Q: The target is a DUF6875 domain-containing protein from Burkholderiaceae: MAMRPTQSEPLSFEEASVSKDLAKVISWIEHFLSNPHADLGRAGDVCPFARTAMLKQSFEFYLNHSESVQDLSRDIEMHMEQFHRSDTDHDIYRCRIVVPTHLEEAASAVEYVQKRLKPGFVERRLMVGQFYRGCEEPGLWNRHFRPLQSPVPLIAIRHMVPTDIAFLYNNERYTRTYLEEFGRRGHIALQQFEAAMETSK

The starting binder is a nanobody: QVQLQESGGGLVQPGGSLRLSCAASGDLDIIFITGWYRQSPGKQRELVATIDEDGIADHVYSVKGRFTISRENAKNAWYLQMNSLKPEDTGVYYCHANLFFGGESWGQGTQVTVSS

Predicted starting complex, target first:
Amino acid sequence: MAMRPTQSEPLSFEEASVSKDLAKVISWIEHFLSNPHADLGRAGDVCPFARTAMLKQSFEFYLNHSESVQDLSRDIEMHMEQFHRSDTDHDIYRCRIVVPTHLEEAASAVEYVQKRLKPGFVERRLMVGQFYRGCEEPGLWNRHFRPLQSPVPLIAIRHMVPTDIAFLYNNERYTRTYLEEFGRRGHIALQQFEAAMETSK
Amino acid sequence: QVQLQESGGGLVQPGGSLRLSCAASGDLDIIFITGWYRQSPGKQRELVATIDEDGIADHVYSVKGRFTISRENAKNAWYLQMNSLKPEDTGVYYCHANLFFGGESWGQGTQVTVSS
Repeated sequence: MAMRPTQSEPLSFEEASVSKDLAKVISWIEHFLSNPHADLGRAGDVCPFARTAMLKQSFEFYLNHSESVQDLSRDIEMHMEQFHRSDTDHDIYRCRIVVPTHLEEAASAVEYVQKRLKPGFVERRLMVGQFYRGCEEPGLWNRHFRPLQSPVPLIAIRHMVPTDIAFLYNNERYTRTYLEEFGRRGHIALQQFEAAMETSK
Repeated sequence: QVQLQESGGGLVQPGGSLRLSCAASGDLDIIFITGWYRQSPGKQRELVATIDEDGIADHVYSVKGRFTISRENAKNAWYLQMNSLKPEDTGVYYCHANLFFGGESWGQGTQVTVSS
């Protein structure tokens, strides 16, 4: 099996804008993630960090040429380790976007890889997210909203932040890791999140 | 619940300076990322600057070198020092906070008018 070349450096915004797939991703970040939405269920942007991440140029764009789910999974593990080791500033806005371009069923592939690798990401105080056109993951503030629908399938890698309690609270090991990272303020955030979920029933 | 209140707005000549302040009250332990936004007449609300709890600040290009955000965690307050003010800086300035569980809070706004 021939070794597939791995892109060693992220594409700049200018370089990414000439890629058909990455141009769609950048437009989606600018026009969807970085803006309010009528169905969001709260005030503010769909992703409260995306606008600032764009302003800081903290997005890292990668095209992935893997032709199997297994190769994609291995490559995302390599991204995880590299992202973790290269954390010099702990920039909470740093977000690595990996777009698979050579998979026939990329949506199911990114879904599978995210689920398989999430425990390893959380252990490293990182988050891994899956996005694709038909993603059914509901919005926190409106269960009919689908915030993880992107124009092309992709994996997002970033630092764990206090707001991630929403994605961690239902797993005892993830919650323990979260609380170890954020301490007393994490405990307060968990209590408030649980109270907010109770009132939204 | 976090309540935010701006102060320090006003009328100033071009080239002048103002210092905006944001005071937070309520559940202060859950304040995470803080910042300032503004809304100019006829435009959408836009980011001006952010600062995190470790003091790492970022400013939009149009205000770099002229505005400085700062944060006093002990007082749960943050500030925007605005120097070399221009007429295009005129607008309503809002302080903003992201909260640990994903919510956010906004102040009511303070008017800044830069008039020649």

Where is the site?

A: It spans helical target residues such as F49, P162, R185 and Q192, and loop residues such as H90, I92 and W141. Numbering is sequential along each chain, without an antibody scheme. Every structure and binding outcome here is predicted, and none is measured.

Q: The starting binder has no reliable pose, so no contacts to assign. Is its D27E+D29E+L99M+G102S variant going to bind worse?

A: Yes, it is predicted to bind worse, so the start remains the baseline. The pose is still uncertain, and contacts cannot explain the decline.

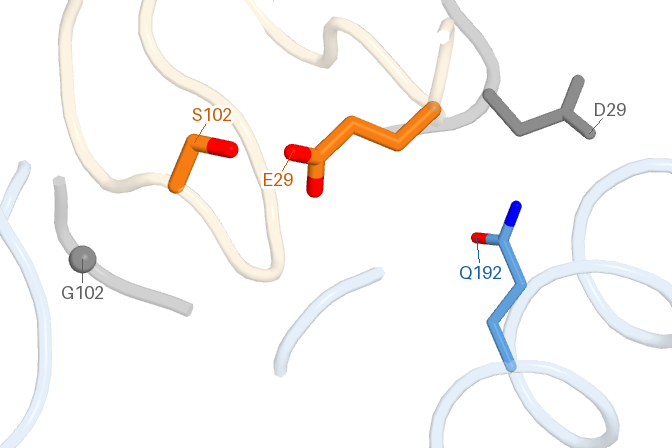
D29E and G102S near target Q192, with the old binder overlaid on the new pose, old side chains gray, new ones orange and target residues blue. The close-ups each come from a single predicted structure, whose polar contacts are dashed; the description keeps to bonds found in a majority of the models.

Q: Again without contacts to go on, does E53Y+G102R make a better binder than the baseline?

A: Yes, far better by prediction, and it becomes the baseline. In CDR2, Y53 rests against target I92, V161, P162, F182 and R185, with a backbone hydrogen bond to R185. In CDR3, R102 grazes target A43, Q192, A195 and A196. An aromatic ring plausibly suits the largely nonpolar patch better than glutamate, though the replacements share the credit.

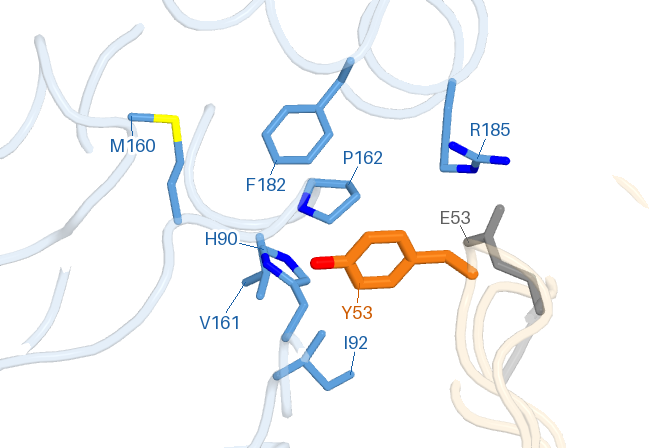
E53Y among target I92, V161, P162, F182 and R185.

Q: Binder I56 has no stable contact, while F100 meets target P162, T163, I188, A189 and Q192. Could I56R+F100L cost some grip?

A: No, the predicted grip tightens, and both carry forward. R56 reaches target H90, while L100 keeps target A189 and Q192. The added loop contact may help, or leucine may fit more easily.

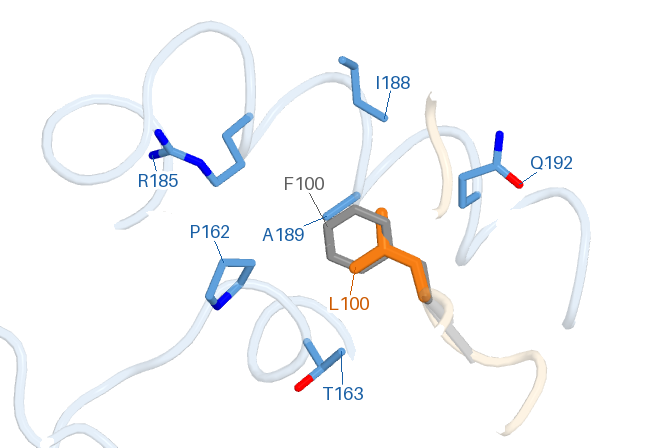
F100L beside target P162, T163, I188, A189 and Q192.

Q: Binder D29 brushes target I188, R56 meets target H90, N98 grazes target P48, and E104 forms a salt bridge with target R51. How does D29E+R56I+N98D+E104D change affinity?

A: It lowers predicted affinity sharply. E29 gains a salt bridge to target R184, but I56 only skims target D89 and H90, and D98 and D104 lack steady partners. Those losses may outweigh the gain.

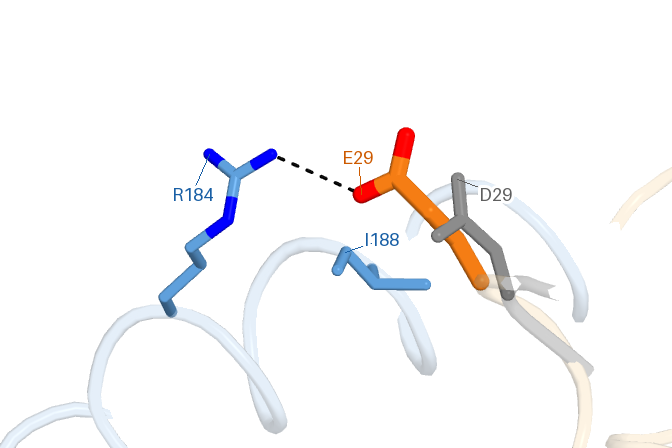
D29E beside target R184 and I188.

Q: Binder F101 nestles among target W141, T163, I165, Q192 and F193, while R102 makes only glancing contacts. Will F101M+R102N bind worse?

A: Yes, worse in the prediction. M101 keeps most of those neighbors and adds a backbone hydrogen bond to target W141, but loses target I165. N102 only grazes target Q192. Flexible methionine may fill this pocket less well than a ring, though its effect is not isolated.

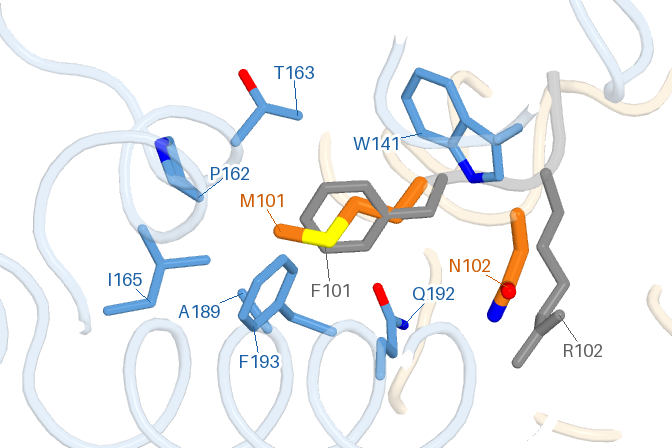
F101M and R102N with target W141, I165, Q192 and F193.

Q: Binder Y53 covers the patch around target P162, and L100 meets target A189 and Q192. H96 brushes target R51, and G103 target A43 and G44. Is Y53I+H96W+L100Y+G103V better than the baseline?

A: No, it is predicted to be far poorer, with no reliable pose. Losing the ring at 53 or adding bulk elsewhere could be responsible.

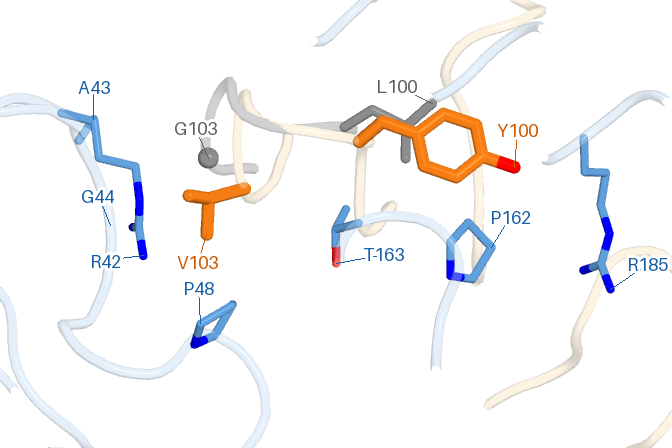
L100Y and G103V near target A43, G44, P162 and T163.

Q: Binder L28 has no steady partner, and I33 touches target F49 and I92. D54 and D58 form salt bridges with target R185 and K56, respectively. Could L28I+I33L+D54L+D58A loosen the grip?

A: No, the modelled grip tightens, making this the baseline. L54 lies against target H90 and I92, L33 keeps target F49, A58 meets target K56, and I28 remains unengaged. Nonpolar packing may more than repay the lost salt bridges, but no single replacement can be credited.

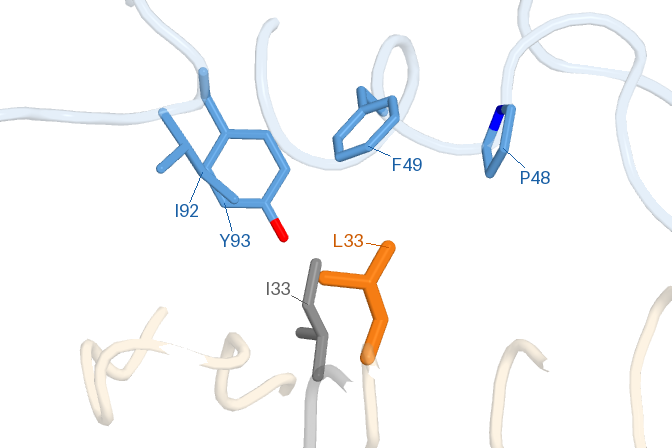
I33L beside target F49 and I92.

Q: Binder F32 sits against target F49 and T163, and G103 skims target R42 and A43. Is F32Y+G103R going to bind worse?

A: Yes, far worse by prediction, and the pose becomes uncertain. The added hydroxyl may be hard to bury, or arginine may be crowded or repelled near target R42.

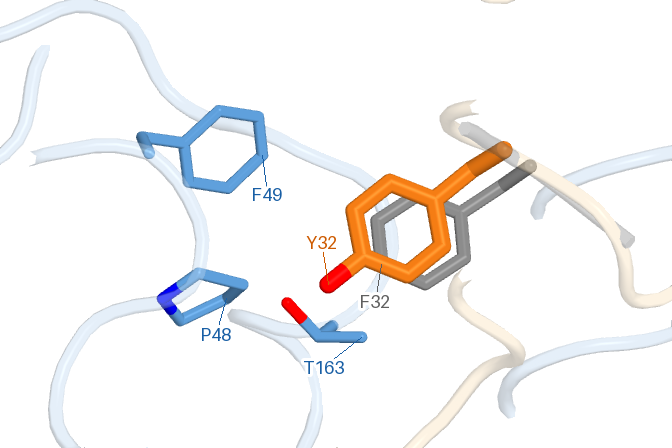
F32Y beside target P48, F49 and T163.

Q: Binder L33 touches target F49, and Y53 touches target I92, P162 and R185. Does L33W+Y53D beat the baseline?

A: No, it is a far poorer predicted binder. W33 adds target I92, V161 and P162, and D53 forms a salt bridge with target R185. However, the pose shifts and binder F32 leaves target F49 and T163, suggesting that the new contacts come at the expense of the overall fit.

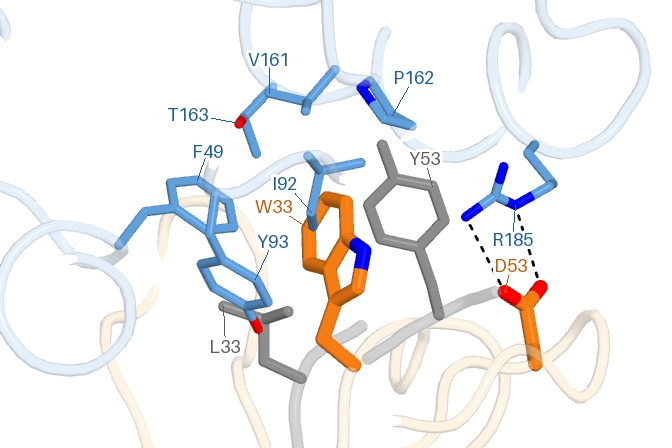
L33W and Y53D with target F49, I92, P162 and R185.

Q: Binder D29 has a salt bridge to target R184 and touches target I188, while Y53 occupies its patch. Could D29I+Y53R cost some grip?

A: Yes, the predicted grip loosens. I29 trades the salt bridge for a backbone hydrogen bond to target R185. R53 loses target I92 and P162 and sits close to target R185, where like charges probably repel.

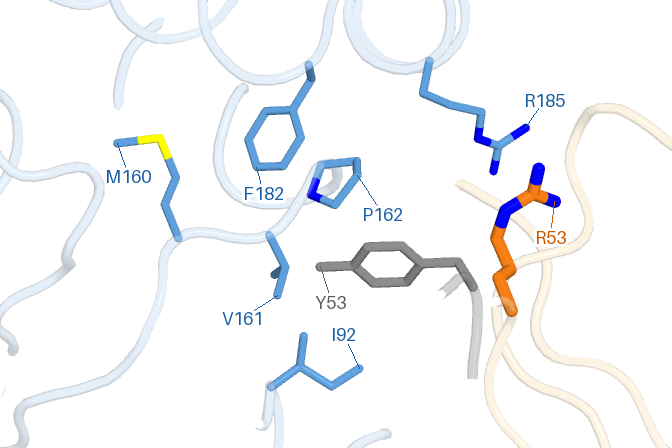
Y53R near target I92, P162 and R185.

Q: Binder L33 and Y53 sit as before, L54 meets target H90 and I92, and E104 meets target A43 and G44. What does L33I+Y53H+L54D+E104K do to affinity?

A: Computed affinity falls steeply. I33 adds target I92, but H53 keeps only target R185, and D54 and K104 have no stable contacts. Reduced nonpolar packing by CDR2 is a plausible contributor.

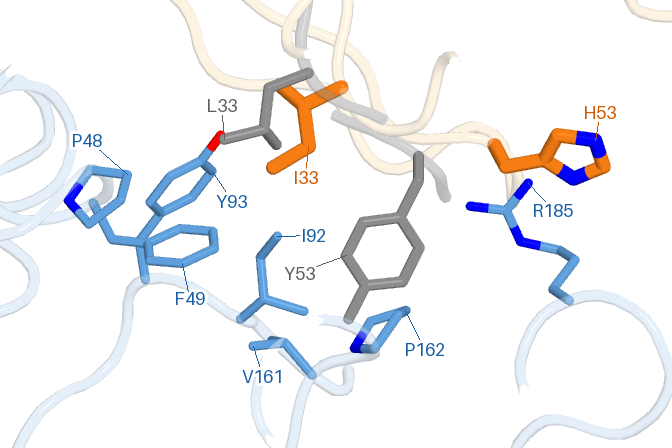
Y53H and L33I with target F49, I92, P162 and R185.

Q: Binder T50 grazes target T52, N98 grazes target P48, and L54 meets target H90 and I92. R102 now hydrogen-bonds to target Q192 and touches target A196. Will T50I+L54W+N98D+R102K bind worse?

A: Yes, predicted binding is far worse. I50 and D98 keep those light contacts, while W54 only brushes target P162 and K102 target Q192. Binder Y53 also loses target I92 and P162. Tryptophan may be too bulky, and lysine a poor substitute for arginine.

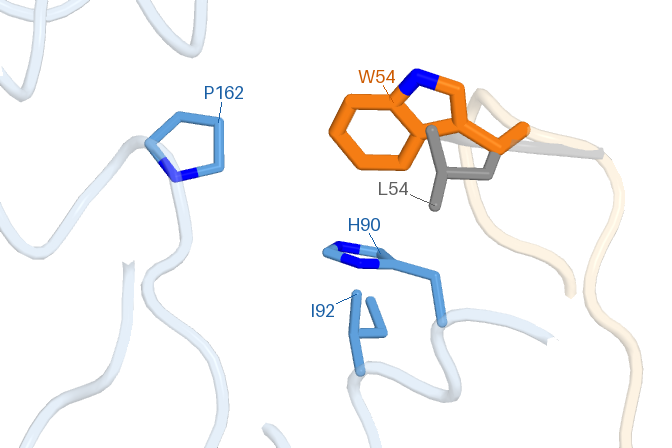
L54W near target H90, I92 and P162.

Q: Binder D27 skims target Q192, the hydrogen-bond partner of R102. Is D27S+R102K better than the baseline?

A: No, it is expected to bind far more poorly. S27 loses contact, K102 lacks the hydrogen bond, and binder D52 and Y53 leave target I92. Lysine preserves the charge, so arginine's reach and hydrogen bonding may matter, although D27S could contribute.

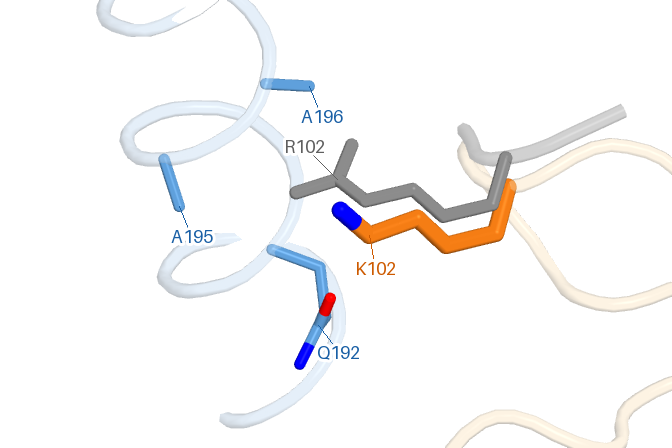
R102K beside target Q192, A195 and A196.

Q: Binder G55 has no steady partner, D29 pairs with target R184, L33 meets target F49, and E104 meets target A43 and G44. Could D29E+L33I+G55D+E104D weaken the grip?

A: Yes, the modelled grip loosens greatly. E29 keeps the salt bridge, I33 touches target I92 instead of F49, and D55 and D104 are unengaged. Binder R102 loses its hydrogen bond. Small changes in shape may add up, or the loop may need glycine's flexibility.

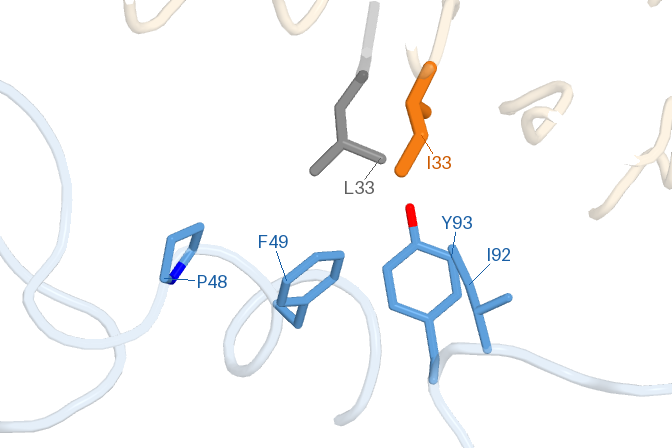
L33I beside target F49 and I92.

Q: With binder D29 against target R184 and I188, and E104 against target A43 and G44, how does D29F+E104T change affinity?

A: Predicted affinity is about unchanged, and the baseline stays. F29 leans on target R184, and T104 skims target A43 and G44. Neither acidic side chain appears essential, though opposing effects could cancel.

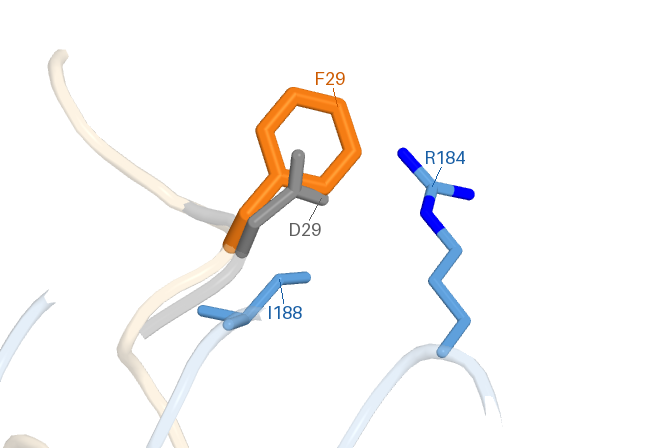
D29F beside target R184 and I188.

Q: Which design is best overall?

A: The one carrying L28I+I33L+E53Y+D54L+I56R+D58A+F100L+G102R, which has a confidently modelled interface and is predicted to bind far better than the start: QVQLQESGGGLVQPGGSLRLSCAASGDIDIIFLTGWYRQSPGKQRELVATIDYLGRAAHVYSVKGRFTISRENAKNAWYLQMNSLKPEDTGVYYCHANLLFRGESWGQGTQVTVSS

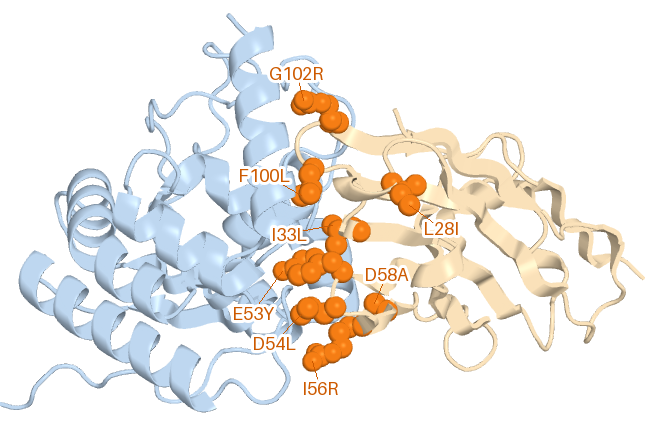
The final complex, with the target pale blue, the binder pale orange and side chains that differ from the start as orange spheres.

Q: What does this target want from a binder?

A: The predictions favor a mostly nonpolar core, although grouped replacements make each position's role an inference. In CDR2, they favor tyrosine at 53 against target I92, P162 and R185, and leucine at 54 against target H90 and I92. In CDR1, F32 and L33 cover target F49. In CDR3, L100 meets target A189 and Q192, while aromatic F101 fills the pocket lined by target W141, I165 and F193. Binder arginines at 56 and 102 add hydrogen bonds to the target's D89 backbone and Q192.

Binder positions 29 and 104 appear to tolerate some change. The predictions disfavor designs that replace Y53, enlarge residues 32, 33, 54 or 103, shorten R102, or give up core packing for a salt bridge.